# Sequential redesign of a nanobody against a bacterial ribonuclease P protein

The target is the ribonuclease P protein component from Candidatus Uhrbacteria. Residues are numbered sequentially along each chain as shown.

Target: MLTRPQRLVREEDFTRVYRRGRQARGGWLTLRVGPGLRGQTRFGIVVPNAVVARAVNRNRIRRQLRALIAHEFSTFPNGFDCIFQVHASPPRTMAEIKAEFMQVREKLNRHS

Starting nanobody: EVQLVESGGGLVQAGGSLRLSCVASGIGANLDYMAWYRQPPGNERDWVATIWDDDTYYADSVKGRFTVSRDNAKNTLYLQMNSLEPEDTATYYCWDLFKQIWGQGTLVTVSS

Computed backbone of the complex, before any changes:
Amino acid sequence: MLTRPQRLVREEDFTRVYRRGRQARGGWLTLRVGPGLRGQTRFGIVVPNAVVARAVNRNRIRRQLRALIAHEFSTFPNGFDCIFQVHASPPRTMAEIKAEFMQVREKLNRHS
Amino acid sequence: EVQLVESGGGLVQAGGSLRLSCVASGIGANLDYMAWYRQPPGNERDWVATIWDDDTYYADSVKGRFTVSRDNAKNTLYLQMNSLEPEDTATYYCWDLFKQIWGQGTLVTVSS
């Protein structure tokens, strides 16, 4: 579970990551990483109504992504602001969600 | 593969200055998205500063005293540390964001 200090909440912080961040785009999920202004790395999750229409489904994908962040980014260094954005219909199973999550994280390791 | 090597650490009196170097080598090495961290004895690794393209960001505890810079011709990232205090005693590491690699660290000891 992500703690309150690990959550990106302020509009100006989202804007900075959108403006200055580098992104890795998958089939339905995009990860953006930008410079952080705080010591602890923070995470935001964006699930637009236009992409996932029902609230119960938006809340489910948010919970699944928070769990993956907590598990797979526990050793990620501090000092960054990260946004996970759902840009197309997500799959339903955790296994499929994890597969794309790991793919976009891995894309950050590419050369320059 | 990319390797990072820090140097320039040592013993310094409070109020003094040191300049740390982080040399990046290997195919694909660049200095565009890098950060400095420090690990005080017995503590976790804390974020110190980030260079992000042409922008720099600093932790509150070092702002105004530390400056990140780079020399692309030498593939070297620098951390200029002024007005050092005993609380700055730590092993200092550089980190490459997209390669996700650490250097080996260089020890800075600030005596009162």

The structures and the changes in binding reported here are all computed predictions; none was measured.

**Step 1.** The mutations were D to I at position 55 in CDR2 and Q to F at position 100 in CDR3. In the starting design, D55 formed a salt bridge with target R20, while Q100 hydrogen-bonded to and packed against target N109. The predicted effect of the pair was positive, and both mutations were carried into the working design. I55 still lay against R20 without the salt bridge, and F100 kept N109 while adding contact with P77. The pose also shifted, moving the contacts of binder Y37 from P77 and N78 to G39 and G79. The apolar contact between F100 and P77 may have helped, but the two mutations were not separated.

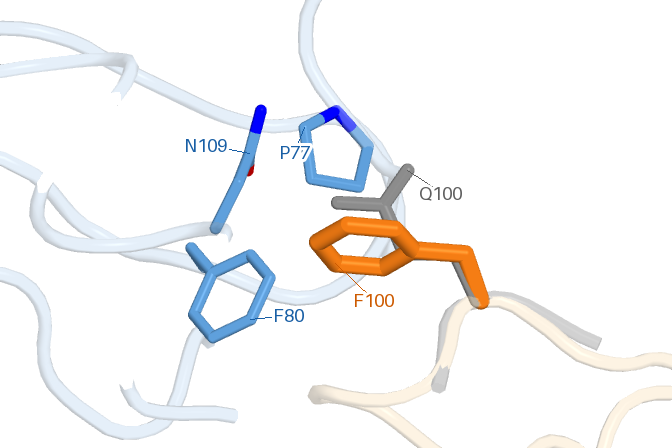
Close-up of Q100F with target residues P77, F80 and N109; the old side chain is gray, the new one orange and the target's residues blue. Dashes in these pictures mark polar contacts in a single prediction; some don't hold up in repeat predictions, and the text doesn't count them.

**Step 2.** Three mutations were made together: W to Q at position 52 in CDR2, and L to E at position 97 and K to Y at position 99 in CDR3. W52 packed on target V33, G34, P35 and F80 and hydrogen-bonded to the backbone of R20. L97 rested on G79 and F80, and K99 had only marginal contact with S112. By the score, the variant was far inferior to the working design, which was kept. The model did not settle on a reliable pose, so no new contacts can be read from it. A likely contributor is the placing of polar Q52 and charged E97 where apolar side chains had met V33, P35 and F80.

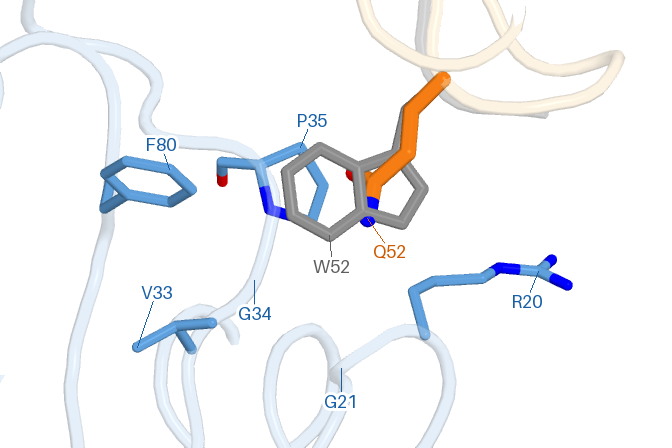
Close-up of W52Q with target residues R20, G21, V33, G34, P35 and F80.

**Step 3.** Y to E at position 57 in CDR2 was combined with K to R at position 99. Y57 packed on target R16, P35 and L37; K99 still made only slight contact with S112. The variant ranked far worse, and neither mutation was kept. Again the predicted pose was unreliable. E57 could in principle attract R16, but it probably suits P35 and L37 less well than an aromatic ring does.

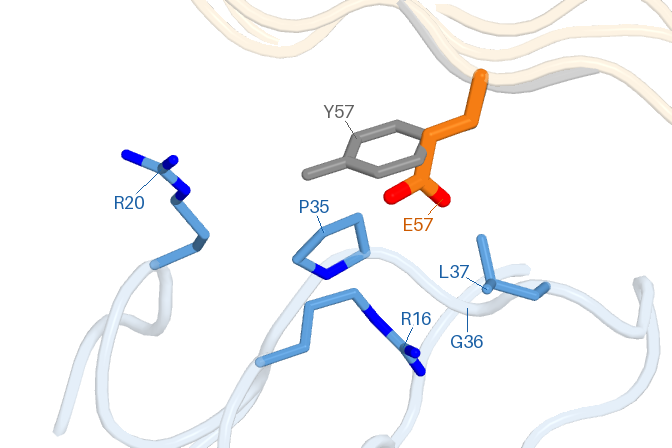
Close-up of Y57E with target residues R16, R20, P35, G36 and L37.

**Step 4.** The mutations were I to E at position 55, L to F at position 97 and F to D at position 98. I55 packed on target R20, and L97 on G79 and F80. F98 packed on R22, V33, F80 and S112, with its backbone hydrogen-bonded to S112. This triple mutant was superior by the score, and all three mutations entered the working design. E55 formed a salt bridge with R20, and D98 formed one with R22. F97 now covered R22, V33, F80 and L108, while Y37 returned to N78 as the pose shifted. The arrangement plausibly pairs acids with arginines and an aromatic ring with the apolar surface, though no single mutation can claim the gain.

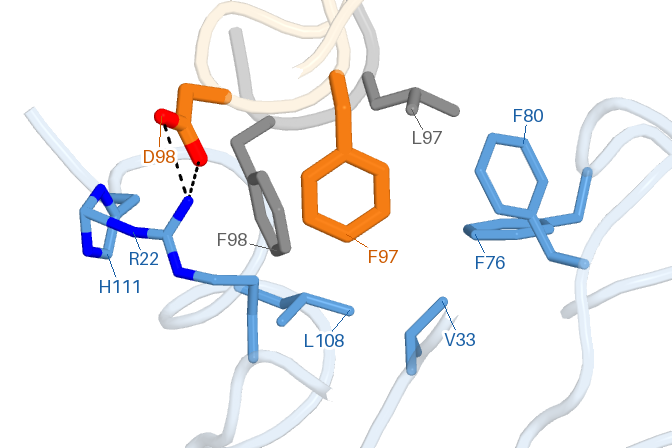
Close-up of F98D and L97F with target residues R22, V33, F76, F80, L108 and H111.

**Step 5.** D to V at position 98 was paired with F to L at position 100. D98 held the salt bridge with target R22, and F100 packed on F76, P77, R105 and N109. The predicted effect was negative, so the working design was unchanged. V98 made only light contact with R22, N109 and H111, and L100 kept N109 alone, although F97 gained contact with F76. Loss of the charge pair and of the broader aromatic contact may both have contributed.

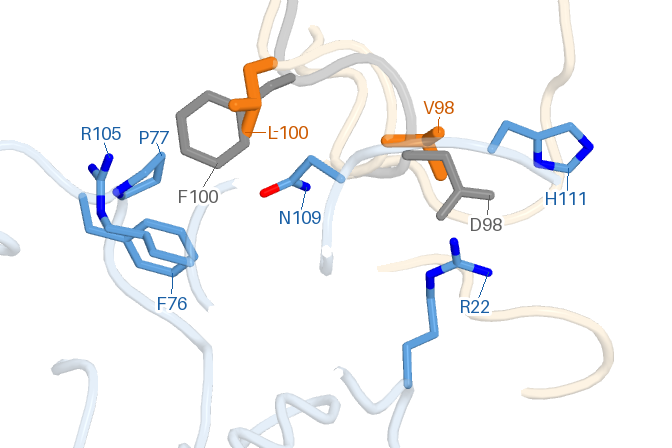
Close-up of D98V and F100L with target residues R22, F76, P77, R105, N109 and H111.

**Step 6.** Here F was changed to Q at position 97 and to I at position 100. F97 packed on target R22, V33, F80 and L108, and F100 on F76, P77, R105 and N109. The variant ranked far worse and was set aside. No dependable pose emerged. Replacing two aromatic side chains, one of them with a polar amide, probably weakened the apolar contact of CDR3.

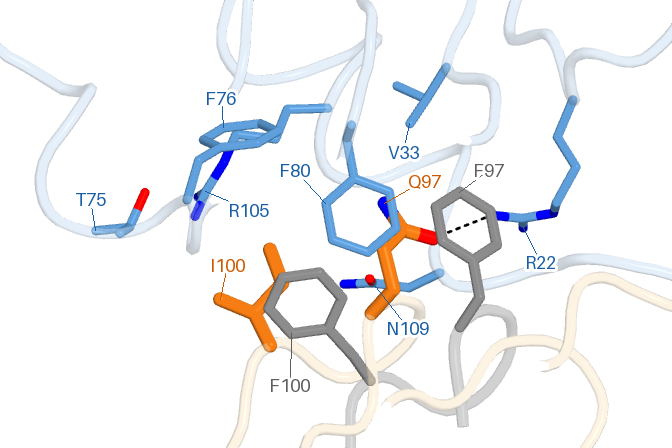
Close-up of F97Q and F100I with target residues R22, V33, T75, F76, F80, R105 and N109.

**Step 7.** Proline was introduced at two CDR3 positions, F to P at 97 and K to P at 99. F97 made the contacts described in step 6, whereas K99 lay only lightly against target S112. By the score this pair was far inferior, and the working design stood. The placement could not be trusted. Proline removes the aromatic ring at 97 and also restricts the backbone, so either effect could be responsible.

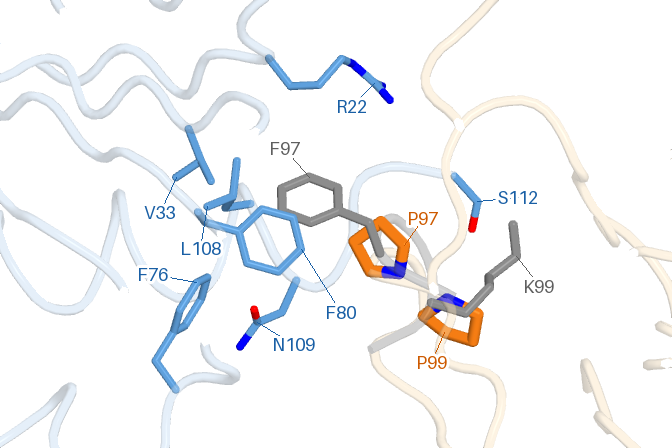
Close-up of F97P and K99P with target residues R22, V33, F76, F80, L108, N109 and S112.

**Step 8.** F to I at position 97 accompanied F to Y at position 100. The original phenylalanines packed on target R22, V33, F80 and L108 from position 97, and on F76, P77, R105 and N109 from position 100. The predicted effect was strongly negative, and neither mutation was retained. The pose was too uncertain to interpret. I97 is apolar but lacks an aromatic ring, which may matter here; the pair does not show which mutation did the harm.

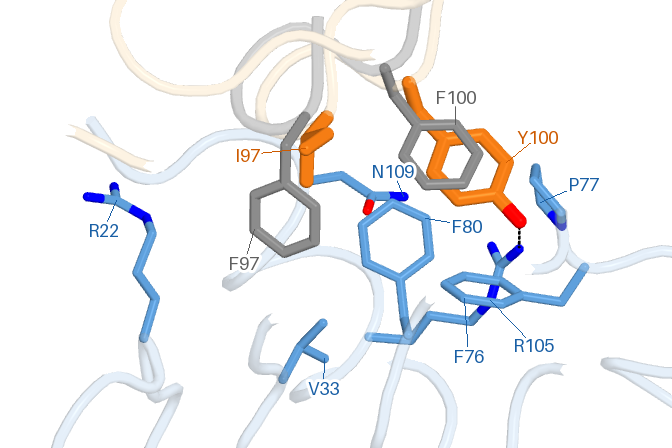
Close-up of F100Y and F97I with target residues R22, V33, F76, P77, F80, R105 and N109.

**Step 9.** The mutations were Y to W at position 33 in CDR1 and Y to K at position 57 in CDR2. Y33 packed on target R22, and Y57 on P35 and L37. This variant ranked far worse than the working design, which was retained. Its interface was not confidently predicted. K57 brings a positive charge to a neighborhood containing R16 and R20, a plausible handicap, but the effect of W33 remains unresolved.

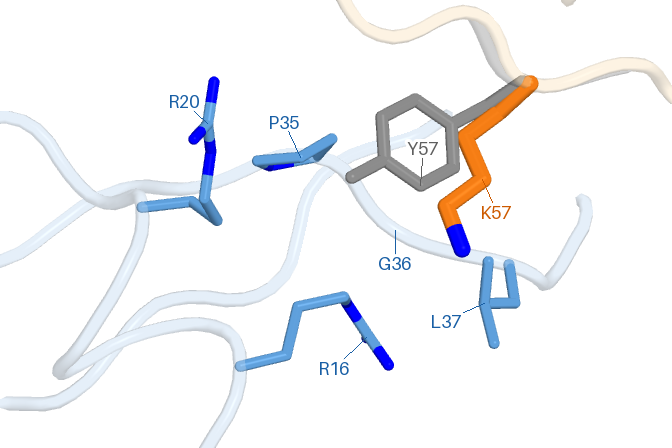
Close-up of Y57K with target residues R16, R20, P35, G36 and L37.

**Step 10.** Y to V at position 57 was tested with D to E at position 98. Y57 packed on target P35 and L37, and D98 formed the salt bridge with R22. The pair was far inferior by the score and was not carried forward. V57 kept L37 but lost P35, and E98 had no lasting contact with the target. F97 also lost R22 and L108, and E55 no longer packed on R20, while W47 gained G39. The smaller side chain at 57 probably covers less surface; at 98, the same charge on a longer side chain did not preserve the pairing.

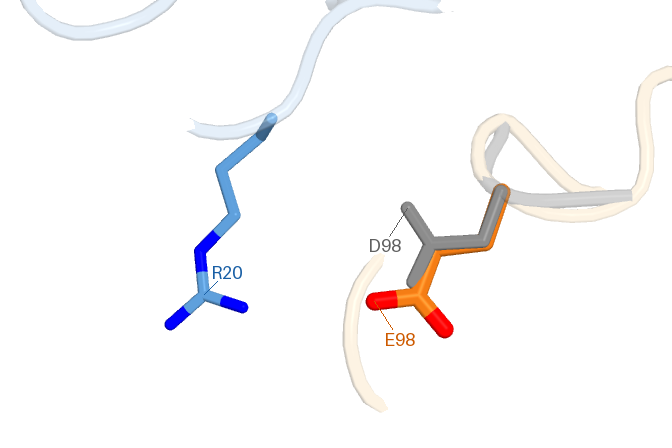
Close-up of D98E with target residue R20.

**Step 11.** E to D at position 55 was combined with F to R at position 100. E55 packed on and formed a salt bridge with target R20; F100 packed on F76, P77, R105 and N109. The predicted effect was neutral, and the working design was left as it was. D55 kept the salt bridge. R100 gained a salt bridge with E106 and hydrogen bonds to N109 and the backbone of R105, but lost F76 and P77 and placed its positive charge near that of R105. These gains and losses may have offset one another.

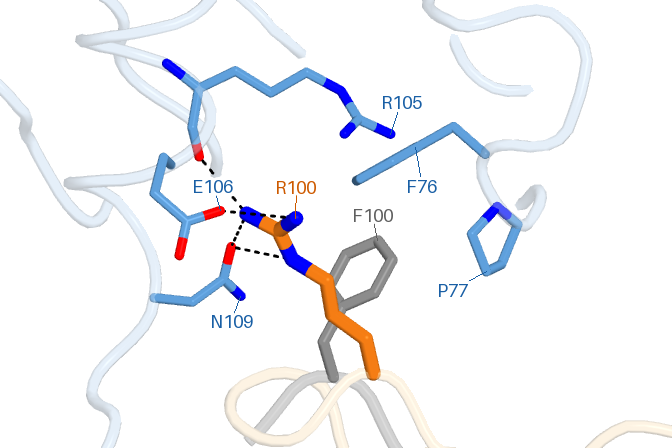
Close-up of F100R with target residues F76, P77, R105, E106 and N109.

**Step 12.** Three mutations were combined: E to F at position 55, Y to F at position 57 and F to N at position 100. E55 paired with target R20, Y57 packed on P35 and L37, and F100 met F76, P77, R105 and N109. The variant ranked worse, and none of the three was kept. F55 still packed on R20 but could not form a salt bridge, F57 retained both of its contacts, and N100 reached only N109. The losses at 55 and 100 are the more visible ones, though the contacts cannot apportion the effect.

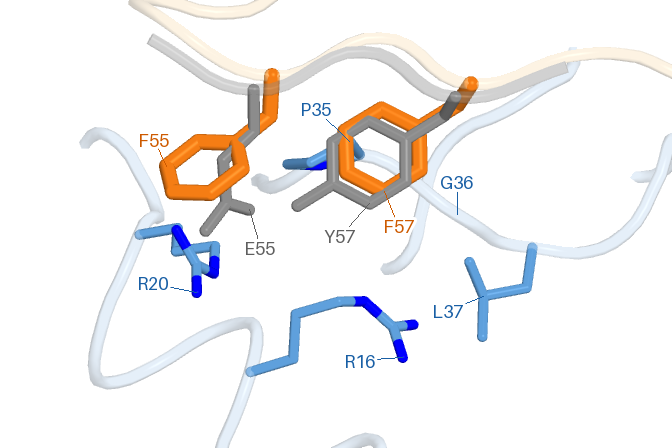
Close-up of Y57F and E55F with target residues R16, R20, P35, G36 and L37.

**Step 13.** E55D and F100R, the pair from step 11, were made again with D to F at position 98 added. In the working design, D98 formed a salt bridge with target R22, E55 paired with R20, and F100 packed on F76, P77, R105 and N109. The triple mutant was far inferior by the score and was dropped. Since the pair without F98 had been neutral, the added mutation accounts for the predicted drop in this context. F98 packed on R22, L108 and H111, but R100 lost its favorable contacts and remained near the like-charged R105. Exchanging an acid for a neutral ring beside R22 is the likely fault.

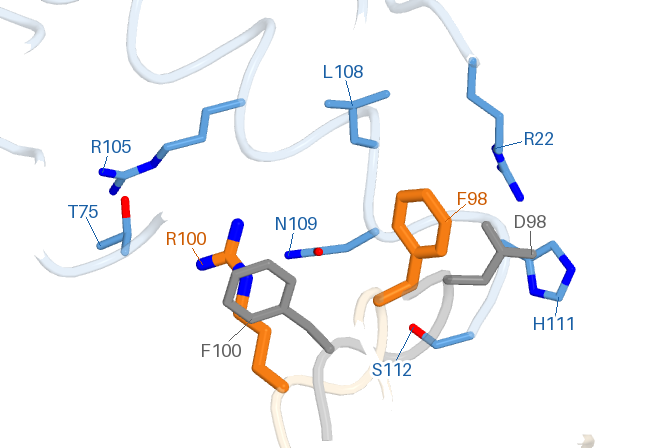
Close-up of D98F and F100R with target residues R22, T75, R105, L108, N109, H111 and S112.

**Step 14.** The CDR3 mutations were W to L at position 95, F to H at 97 and F to W at 100. W95 packed on target P77 and F80, F97 on R22, V33, F80 and L108, and F100 on F76, P77, R105 and N109. The predicted effect was strongly negative, leaving the working design in place. No reliable pose was obtained. H97 is more polar than phenylalanine and L95 is smaller than tryptophan, so both may have weakened the contact around F80.

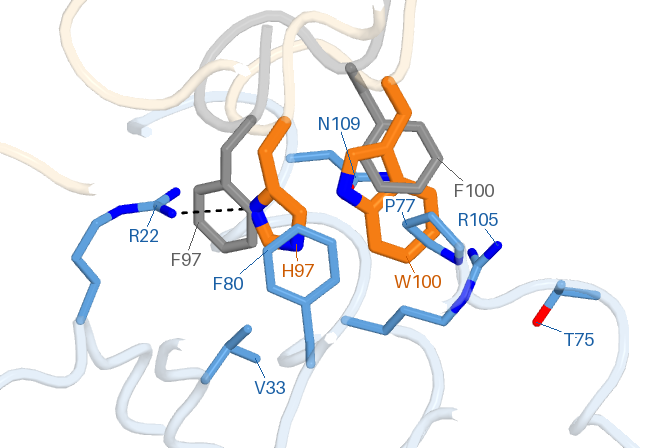
Close-up of F100W and F97H with target residues R22, V33, T75, P77, F80, R105 and N109.

**Step 15.** D to G at position 54 in CDR2 was joined by F to Y at position 100. D54 formed a salt bridge with target R20, and F100 packed on F76, P77, R105 and N109. The pair ranked better, and both mutations were carried forward. G54 made no lasting contact, but the backbone of neighboring D53 gained a hydrogen bond to R20. Y100 kept F76 and P77 and hydrogen-bonded to R105, and the backbone of F97 bonded to N109. Tyrosine probably suits this site by combining an aromatic ring with a polar hydroxyl, though its share of the gain is not isolated.

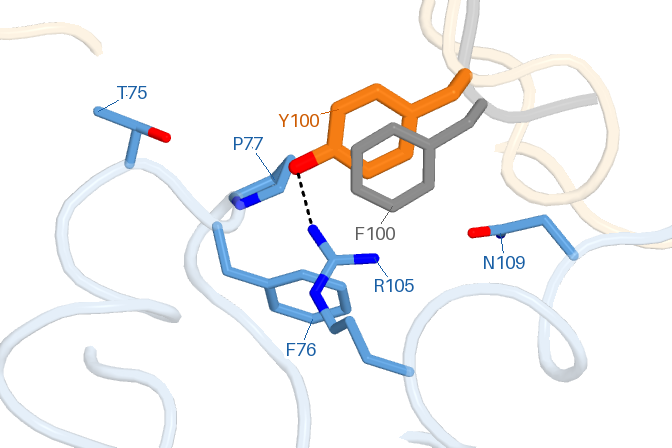
Close-up of F100Y with target residues T75, F76, P77, R105 and N109.

**Step 16.** F to V at position 97 was combined with D to W at position 98. F97 packed on target R22, V33, F80 and L108, with its backbone bonded to N109, and D98 held the salt bridge with R22. The variant was far inferior by the score, and neither mutation was adopted. V97 kept only F80. W98 packed on R22, V33, L108 and S112 but carried no charge to pair with R22, and Y100 lost its bond to R105. The extra contacts of W98 apparently did not compensate.

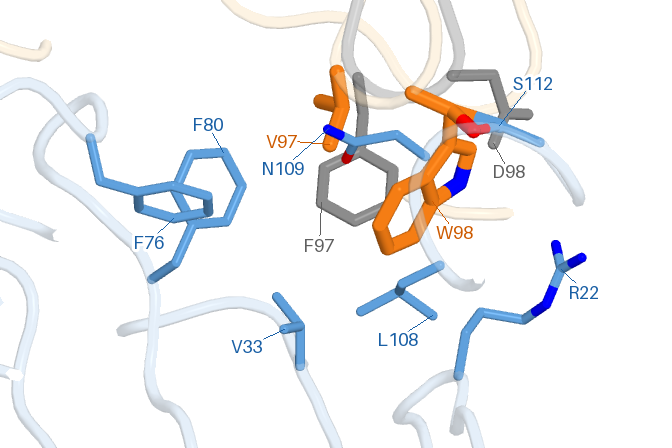
Close-up of D98W and F97V with target residues R22, V33, F76, F80, L108, N109 and S112.

**Step 17.** D to S at position 98 was paired with K to R at position 99. D98 formed the salt bridge with target R22, and K99 now hydrogen-bonded to the backbone of S112. The predicted effect was negative, and the working design did not change. S98 kept a hydrogen bond to R22, but R99 had no stable contact, and the bonds from the F97 backbone to N109 and from Y100 to R105 disappeared. An uncharged serine probably holds R22 less strongly than aspartate does.

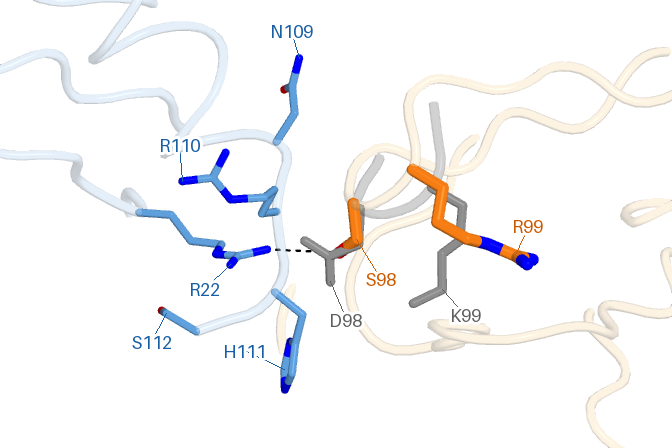
Close-up of D98S and K99R with target residues R22, N109, R110, H111 and S112.

**Step 18.** Both mutations fell in CDR2, W to F at position 52 and D to F at position 53. W52 packed on target R22, G34, P35 and F80 and hydrogen-bonded with R20 through both its side chain and its backbone; the D53 backbone also bonded to R20. The variant ranked far worse and was rejected. The model gave no trustworthy pose. F52 is smaller and cannot form the side-chain hydrogen bond of tryptophan, a likely part of the loss, while the effect of F53 is unknown.

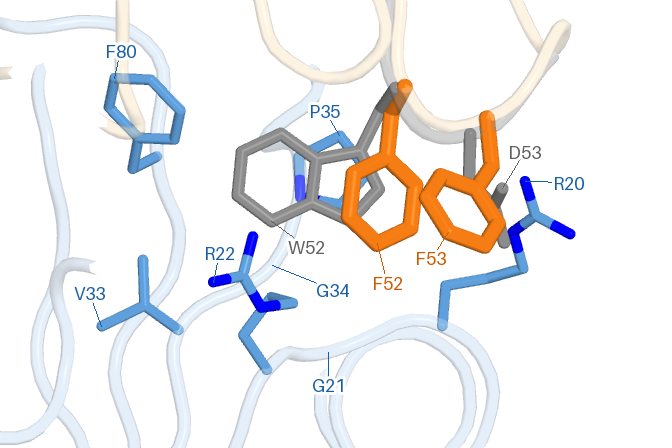
Close-up of W52F and D53F with target residues R20, G21, R22, V33, G34, P35 and F80.

The best design overall was therefore the one from step 15. It differs from the starting nanobody by D54G, D55E, L97F, F98D and Q100Y, and its predicted binding is far superior.

Final nanobody: EVQLVESGGGLVQAGGSLRLSCVASGIGANLDYMAWYRQPPGNERDWVATIWDGETYYADSVKGRFTVSRDNAKNTLYLQMNSLEPEDTATYYCWDFDKYIWGQGTLVTVSS

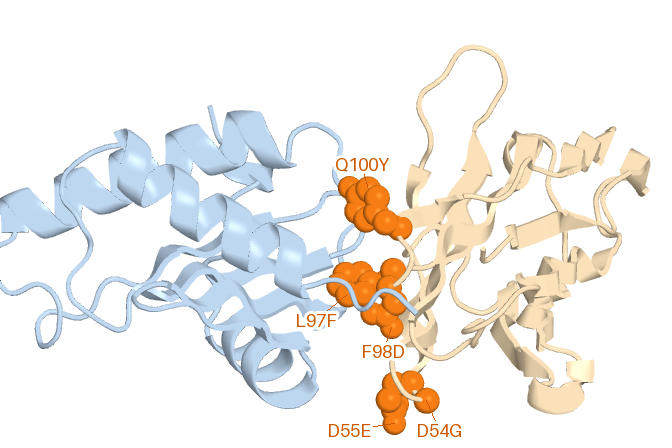
The whole final complex, with the target pale blue, the binder pale orange and the side chains that differ from the start shown as orange spheres.

**What this target wants from a binder.** The predictions favor an aromatic, largely apolar surface flanked by well-placed acids. W52, Y57, W95 and F97 cover the target's V33, P35, L37, F80 and L108. Every departure from W52 or W95, and every departure from F97 once it was in place, ranked far worse, though always alongside other mutations. At 57, the charged residues and valine accompanied large losses and phenylalanine a smaller one, so tyrosine remains the safest choice.

The target's arginines call for acids, but position matters. Aspartate at 98, facing R22, is the best supported: serine, valine, glutamate and tryptophan all came with losses, and phenylalanine was harmful in the one direct comparison. Near R20, position 55 is more tolerant; glutamate sits in the best design, aspartate was neutral alongside R100, and an acid at 54 proved dispensable when Y100 was added.

Position 100 favors an aromatic side chain that reaches F76 and P77, with tyrosine also able to bond to R105. Arginine there was at best neutral. K99 is best left alone, since none of its replacements accompanied a gain. The main things to avoid are polar or charged residues at 52, 57 and 97, loss of the acid at 98, and added positive charge near the target's arginines.